# Mutating a minibinder against a Verrucomicrobiae 3D domain-containing protein

An arginine on a helix stands out at this site on the target, a 3D domain-containing protein from Verrucomicrobiae. It meets the starting design, a 63-residue helical minibinder, through salt bridges, hydrogen bonding and packing. The rest of the site includes valine-rich strands and largely polar loops. Every structure and binding outcome here is a computed prediction, and nothing has been measured.

Target sequence: MSAAIGKPRDKHGMPVYAFSERQRIARTTAYTCSEDDHLIYGSKNATGTNLRYTDRVRSAAADWSFYPVGTTFRIKGLPYLYVVDDYGSALTGTGTIDIYKPNKETMNIWGRRNVEVQIVQWGSFARSVQILSDRTGYEHCRRMLANIVRQQPSLASVAKR

Starting binder sequence: MPFSEDDEEEFYSSYLTYREHGIDDLDDIYMLFEIFLKANGYDDEDEIAEYFKAFVKKYIPDA

This is the structural model for those sequences.
Amino acid sequence: MSAAIGKPRDKHGMPVYAFSERQRIARTTAYTCSEDDHLIYGSKNATGTNLRYTDRVRSAAADWSFYPVGTTFRIKGLPYLYVVDDYGSALTGTGTIDIYKPNKETMNIWGRRNVEVQIVQWGSFARSVQILSDRTGYEHCRRMLANIVRQQPSLASVAKR
Amino acid sequence: MPFSEDDEEEFYSSYLTYREHGIDDLDDIYMLFEIFLKANGYDDEDEIAEYFKAFVKKYIPDA
Repeated sequence: MSAAIGKPRDKHGMPVYAFSERQRIARTTAYTCSEDDHLIYGSKNATGTNLRYTDRVRSAAADWSFYPVGTTFRIKGLPYLYVVDDYGSALTGTGTIDIYKPNKETMNIWGRRNVEVQIVQWGSFARSVQILSDRTGYEHCRRMLANIVRQQPSLASVAKR
Repeated sequence: MPFSEDDEEEFYSSYLTYREHGIDDLDDIYMLFEIFLKANGYDDEDEIAEYFKAFVKKYIPDA
């Protein structure tokens, strides 16, 4: 893994990695969608699917300009495959990954920690732009959309579809 | 437009990667498939389930 020296930093002081760098150190937090959601996936995530917490595959939220929708990754030392299927205003502008937990107890056990992340497969910036272009009433969606297009200007034409 | 043959092959490539990482249970693959299709603007859950059944038959015949 290349050193973080000279990389830009997000507001939490975490390095911003190039997409060619499949390993990174990421700040993580945890979230849940209800008090009693250990049996219920009632809230849809940003992709319109249910948040998942299985023994093998788990949902995560991120800024889609850092981790485009559908990105899968592993956390070193854990057996789960994580998928980015959500976002949130508190994550926007940062490389923080928010780990879905089914209840407050498991959320609090995770807490906040920095972890080694291995990207398994990058998601799609084009699909991210398509979704976000329908949600420009929300400031964080406008910000993610603008950041993706700034990085990849050709994707401006995708936003018009 | 959400589930063209090109998109189908793209998801199959992802599936092979998931399998290399030990993700081969069809419930877990369906979750990832659903995310992929919904990200492509396809939100009819009954049709997604039918597309998945066809995907499994075509690409994972022993599942």

That arginine, target Arg127, contacts binder Asp7 and Glu10 in helix 1 and Phe36 and Asn40 in helix 2. Helix 2 also lays nonpolar side chains across target Val57, Val69 and Val83. Each step mutates the parent sequence, meaning the best binder design so far, and is judged against it.

1. A39N puts an amide in helix 2, where Ala39 rests against target Val69. Predicted affinity decreases, and the parent sequence stays. The variant cannot be placed reliably on the target, so no contacts are available to explain the loss.

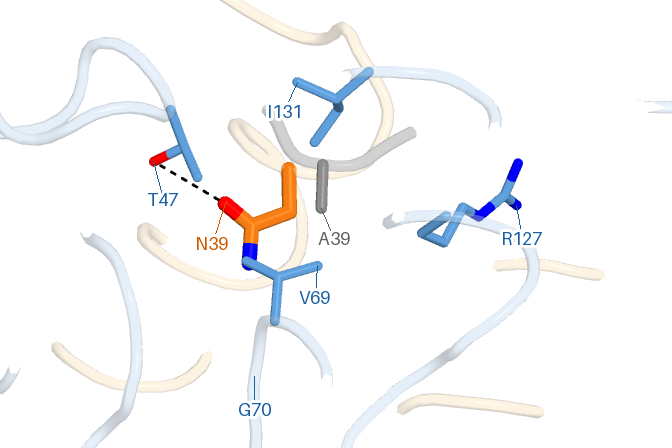
Close-up of A39N, with the old side chain in gray, the new one in orange and target residues, including Val69, Arg127 and Ile131, in blue. These views use one predicted model apiece and draw its polar contacts as dashes; the discussion ignores those that don't recur across predictions.

2. S14T/E34S changes Ser14 in helix 1, which hydrogen-bonds to target Gln121, and Glu34 in helix 2, which touches target Thr49 and forms a salt bridge with Arg52. The pair is predicted to be deleterious and is dropped. Its binding mode is uncertain. Serine cannot keep the salt bridge, but either mutation could be responsible.

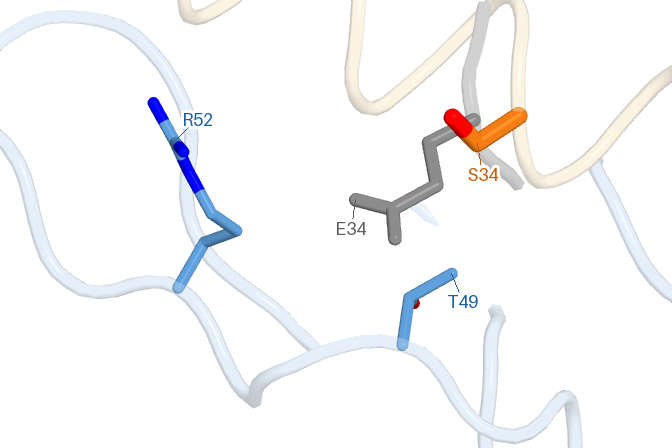
E34S is shown with target Thr49 and Arg52.

3. S14Q/I23L lengthens the binder's partner for target Gln121 and reshapes loop residue Ile23, which lies against target Arg56, Val57 and Leu81. The predicted effect is negative, so neither is kept. No dependable complex emerges. Leucine's different branching may fit the patch less well, though its effect cannot be separated from the glutamine's.

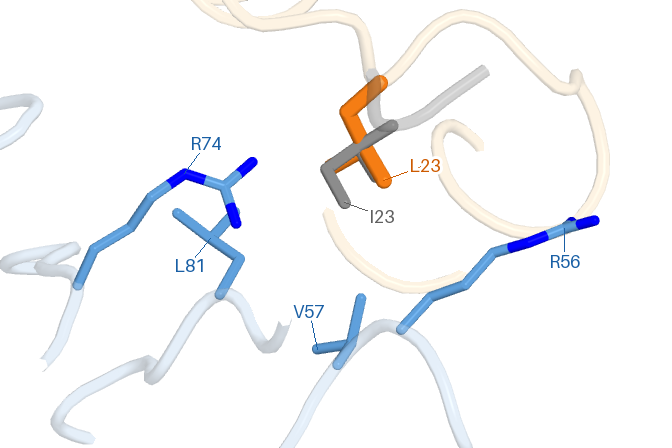
I23L appears among target Arg56, Val57, Arg74 and Leu81.

4. S14R/E45D replaces the serine bonded to target Gln121 and shortens Glu45 in helix 3, which has no consistent target contact. Predicted affinity increases, and both mutations enter the parent sequence. Binder Arg14 lies along target Gln121 and hydrogen-bonds to the backbone of Trp122, while binder Thr17 gains contact with Gln121. Since Asp45 also makes no lasting contact, arginine's long reach to the backbone is a plausible explanation, but this step does not isolate it.

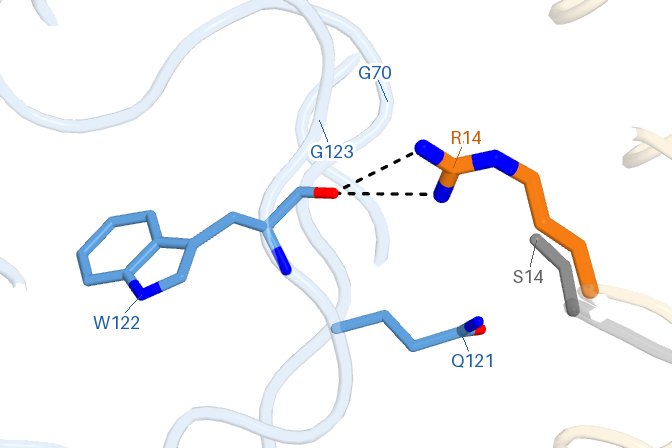
S14R is drawn with target Gly70, Gln121, Trp122 and Gly123.

5. H21E/N40Q alters His21 in helix 1, which hydrogen-bonds to target Arg74 and touches Val120, and Asn40 in helix 2, which leans on and hydrogen-bonds to target Arg127. A large predicted loss rules the pair out. The variant's placement is unresolved. Glutamate may replace the ring's packing poorly, or the longer amide may overshoot the target arginine.

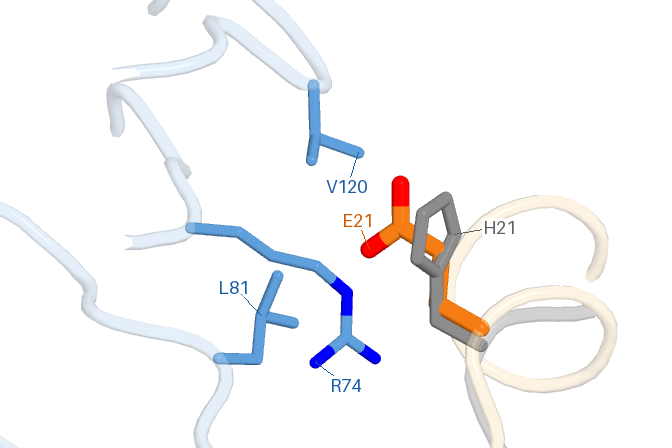
H21E, laid onto the earlier design's pose, is shown with target Arg74, Leu81 and Val120.

6. E34A/I35W changes neighbors in helix 2: Glu34 touches target Thr49, and Ile35 sits against target Thr49, Val83 and Asp85. Predicted affinity decreases sharply, leaving the parent sequence unchanged. There is no reliable structure to inspect, but tryptophan may be too bulky for the space that isoleucine fills.

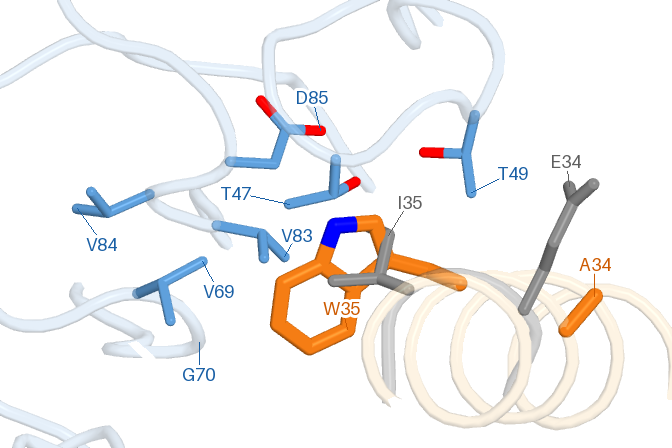
E34A/I35W is shown with target residues including Thr49, Val83 and Asp85.

7. A39N replaces the alanine beside target Val69 again, now in the parent sequence carrying S14R/E45D. The predicted effect is strongly negative, and Ala39 stays. The binder finds no well-defined position. In this background, a larger polar group may be hard to accommodate next to the valine.

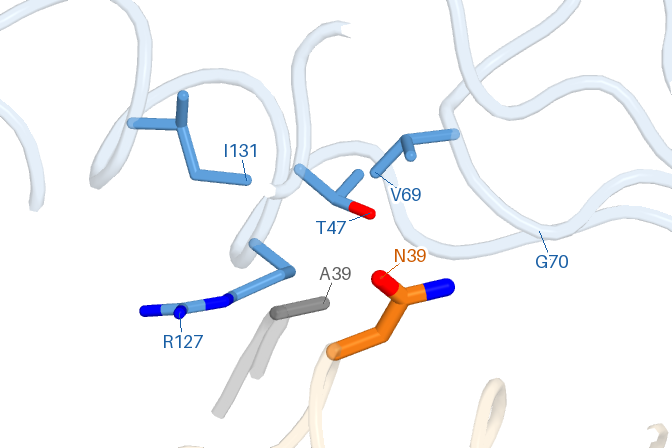
A39N appears with target Thr47, Val69, Gly70, Arg127 and Ile131.

8. M31E/K38A mutates helix 2 at Met31, which contacts target Arg52, and Lys38, which touches target Thr49 and hydrogen-bonds to the backbone of Gly48. The combination is predicted to be highly deleterious and is discarded. The modelled arrangement is uncertain. Glutamate can pair with arginine, but a charge may be costly so near the target's valines, and the lysine side chain is lost as well.

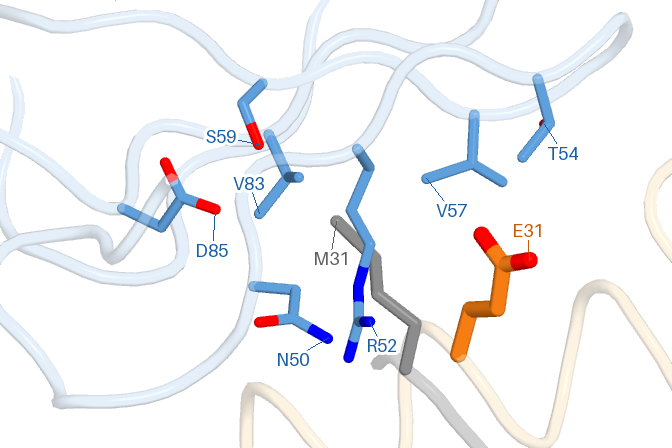
M31E is drawn with target residues including Arg52, Val57, Val83 and Asp85.

9. F36V/A39L shrinks Phe36 in helix 2, now without a persistent target contact, and enlarges the alanine next to target Val69. Predicted affinity decreases greatly, and neither is retained. Binder Leu39 reaches target Thr47, Val69 and Arg127, and the binder backbone at positions 38 and 39 hydrogen-bonds to Arg127. However, hydrogen bonds from binder Arg14 to target Trp122 and from binder His21 to target Arg74 disappear, as does the contact of binder Leu32 with target Val83. The local gains may come with a shift that harms the wider fit.

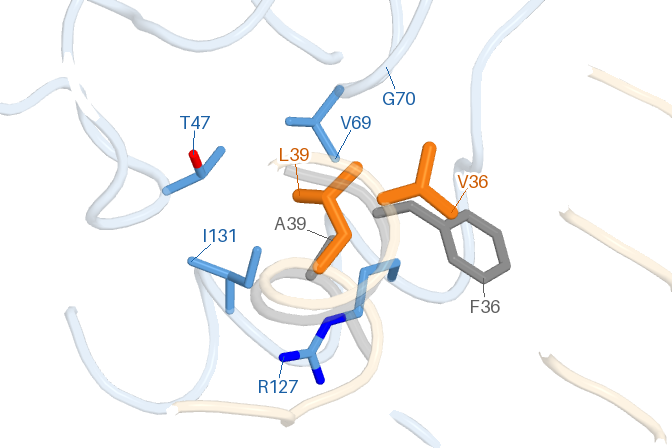
F36V/A39L is shown with target residues including Thr47, Val69 and Arg127.

10. H21M exchanges the helix 1 histidine, which hydrogen-bonds to target Arg74 and touches Val120, for a flexible nonpolar residue. The result is a large predicted loss, so His21 remains. Met21 contacts target Arg74, Leu81 and Val120, and has a backbone hydrogen bond to Arg56 in place of the bonds to Arg74. Binder Leu32 trades target Val83 for Leu81, while binder Thr17 and Ile35 lose their packing against target Gln121 and Thr49, respectively. The compact ring may help seat both helices.

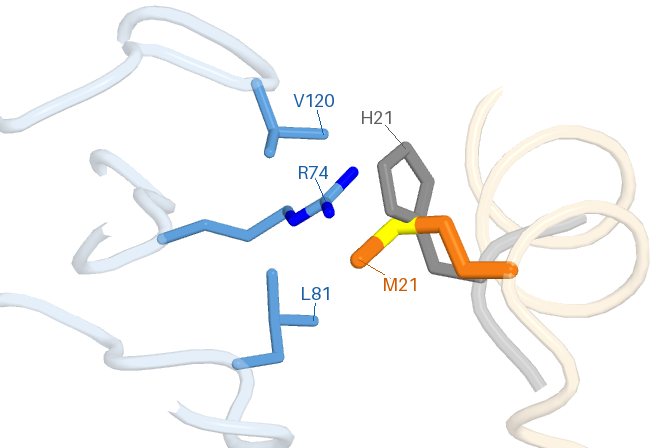
H21M appears beside target Arg74, Leu81 and Val120.

11. T17N changes a helix 1 threonine that both touches and hydrogen-bonds to target Gln121. This mutation is predicted to be strongly deleterious and is set aside. No trustworthy complex is obtained. Asparagine can still form hydrogen bonds, so threonine's methyl group or its particular geometry probably matters.

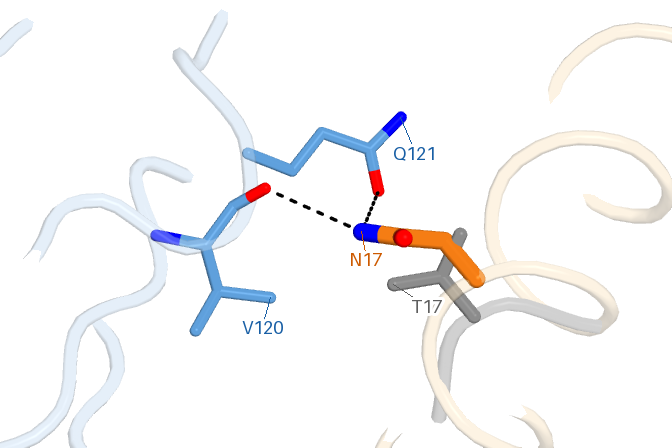
T17N is drawn with target Val120 and Gln121.

12. D24L/I35E replaces loop residue Asp24, which grazes target Arg56, and Ile35, which contacts target Thr49, Val83 and Asp85. Predicted affinity decreases steeply, and the parent sequence stands. Leu24 has no regular partner. Glu35 hydrogen-bonds to target Thr47 and Thr49 but lies close to the negatively charged Asp85. Binder Thr17 loses target Gln121, and binder Leu32 loses target Val83. Charge repulsion may outweigh the new bonds, although the loop mutation could contribute.

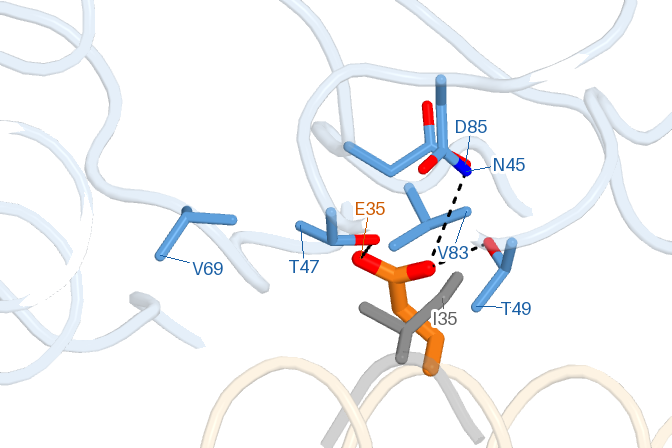
I35E is shown with target residues including Thr47, Thr49 and Asp85.

13. M31L/L32A alters helix 2 where Met31 meets target Arg52 and binder Leu32 covers target Val57 and Val83. The predicted effect is strongly negative, and both are rejected. The variant has no convincing placement. Alanine probably leaves the valines poorly covered, but the new leucine at position 31 may share the blame.

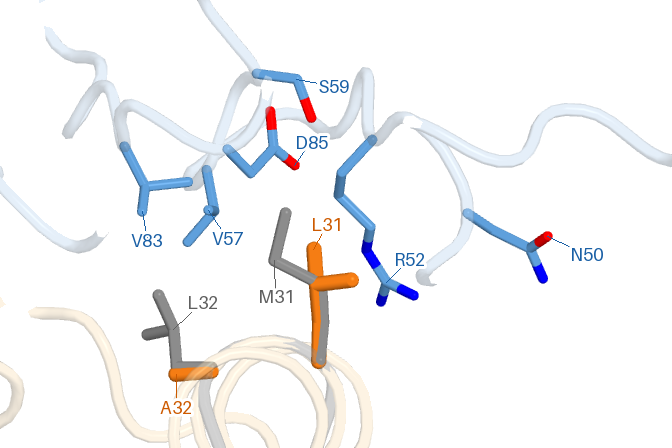
M31L/L32A, laid onto the earlier design's pose, appears with target residues including Arg52, Val57 and Val83.

14. D7W/I35Y puts aromatic rings in place of Asp7, salt-bridged from helix 1 to target Arg127, and Ile35, beside target Thr49, Val83 and Asp85. A large predicted loss follows, and the parent sequence is kept. The binding geometry is unclear. Crowding at position 35 would agree with step 6, though removing the salt bridge may also hurt.

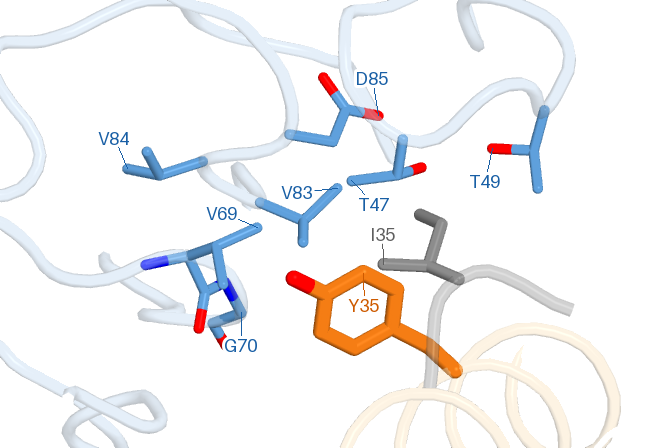
I35Y is drawn with target residues including Thr49, Val69, Val83 and Asp85.

15. I35V removes one carbon from the same helix 2 side chain, which touches target Thr49, Val83 and Asp85. Predicted affinity increases greatly, and Val35 joins the parent sequence. It keeps contact with target Thr49 and Asp85 but no longer reaches Val83, and binder His21 loses its hydrogen bonds to target Arg74. These contacts do not explain the gain. A smaller nonpolar residue may let the helix settle more comfortably, and the histidine's bonds appear dispensable.

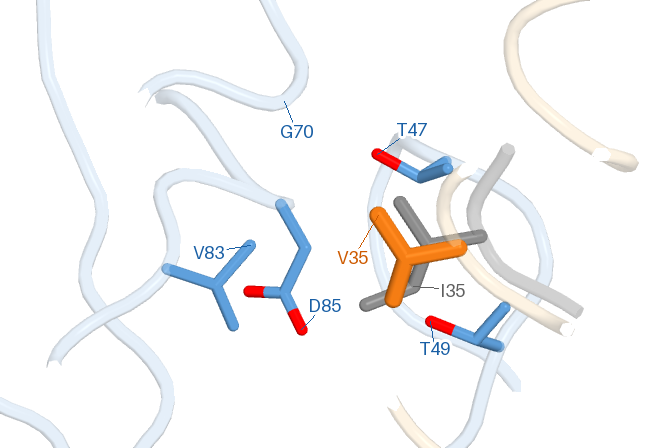
I35V appears with target residues including Thr49, Val83 and Asp85.

16. A39N replaces the alanine against target Val69, this time with Val35 one helical turn away in the binder. It is predicted to be highly deleterious, and the parent sequence keeps alanine. The complex cannot be modelled with confidence. The smaller residue at position 35 is apparently not enough to accommodate the amide.

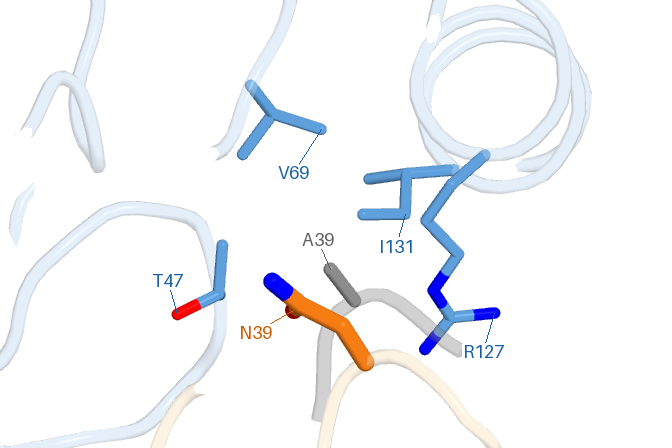
A39N is shown beside target Thr47, Val69, Arg127 and Ile131.

17. M31F/A39N changes Met31, now touching target Arg52 and Val57, together with the alanine at target Val69. The result is a predicted gain, and both mutations are carried forward. Phe31 spans target Thr49, Arg52, Val57 and Val83, while binder Asn39 contacts target Val69 and Ile131. Target Arg52 also gains a backbone hydrogen bond from binder Asp27 and a salt bridge with Asp28, and binder Lys38 leaves target Thr49. Only M31F distinguishes this variant from step 16, so it accounts for the reversal, probably because the broad ring anchors helix 2. Whether Asn39 helps or is merely tolerated remains unknown.

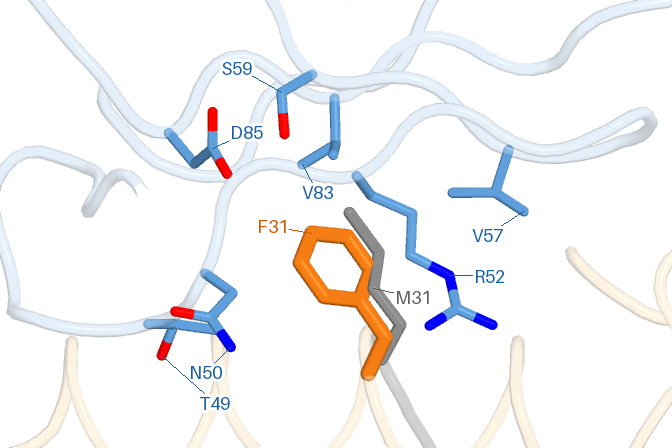
M31F is drawn with target residues including Thr49, Arg52, Val57 and Val83.

18. D24T/Y59H mutates Asp24 in the loop and Tyr59 in helix 3, neither of which holds a stable target contact. Predicted affinity decreases markedly, and neither is adopted. The new residues do not engage the target either, yet binder Gly22 loses its backbone hydrogen bond to target Arg56, and binder Phe31 loses target Thr49. An indirect effect on the binder's loop shape or fold is plausible.

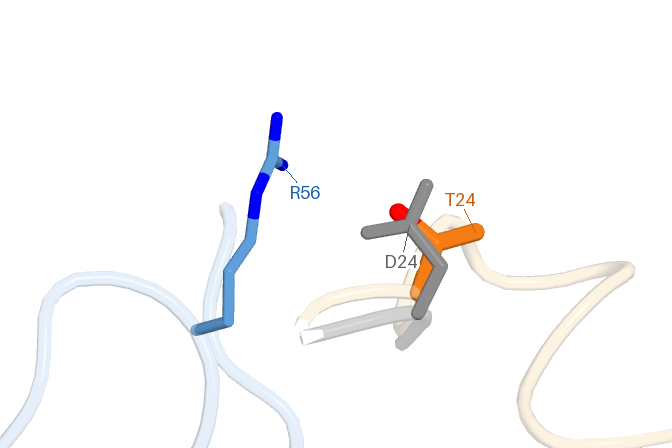
D24T is shown with target Arg56.

The best design overall comes from step 17 and carries S14R/M31F/I35V/A39N/E45D. It shows a large predicted gain over the start, and its interface is modelled with confidence.

Final binder sequence: MPFSEDDEEEFYSRYLTYREHGIDDLDDIYFLFEVFLKNNGYDDDDEIAEYFKAFVKKYIPDA

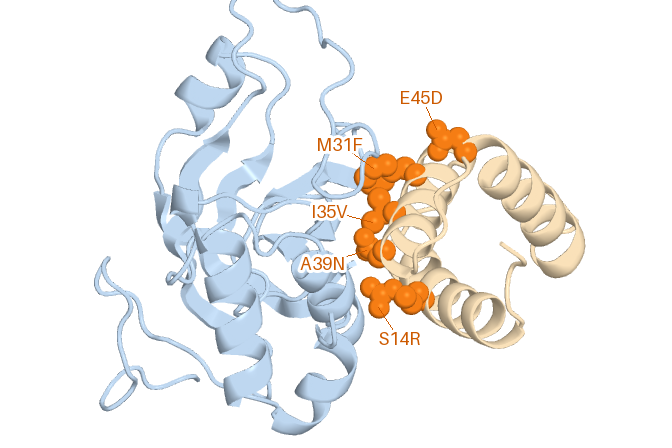
The whole final complex is shown with the target in pale blue, the binder in pale orange and the side chains that differ from the start as orange spheres.

For this target, the predictions favor a nonpolar center with carefully sized side chains. On the binder, that means an aromatic ring at position 31 and leucine at 32 over target Val57 and Val83, with a small valine at 35 against target Thr49. Binder Tyr18 and Ile23 extend this surface to target Leu81.

Around that center, the favored design has a long hydrogen-bond donor, Arg14, reaching the target backbone at Gly70 and Trp122. It keeps binder Thr17 against target Gln121 and binder His21 against target Val120, where the single replacements tried each bring a large predicted loss. Acidic and amide groups meet the target's arginines: binder Asp28 pairs with Arg52, and binder Glu10 and Asn40 with Arg127.

The predictions disfavor variants with bulky or acidic residues at binder position 35, glutamate at 31 or alanine at 32, although each of these comes with a second mutation. At position 39, asparagine is accepted only alongside Phe31. Even positions without target contacts call for care, since changing them can lower predicted affinity.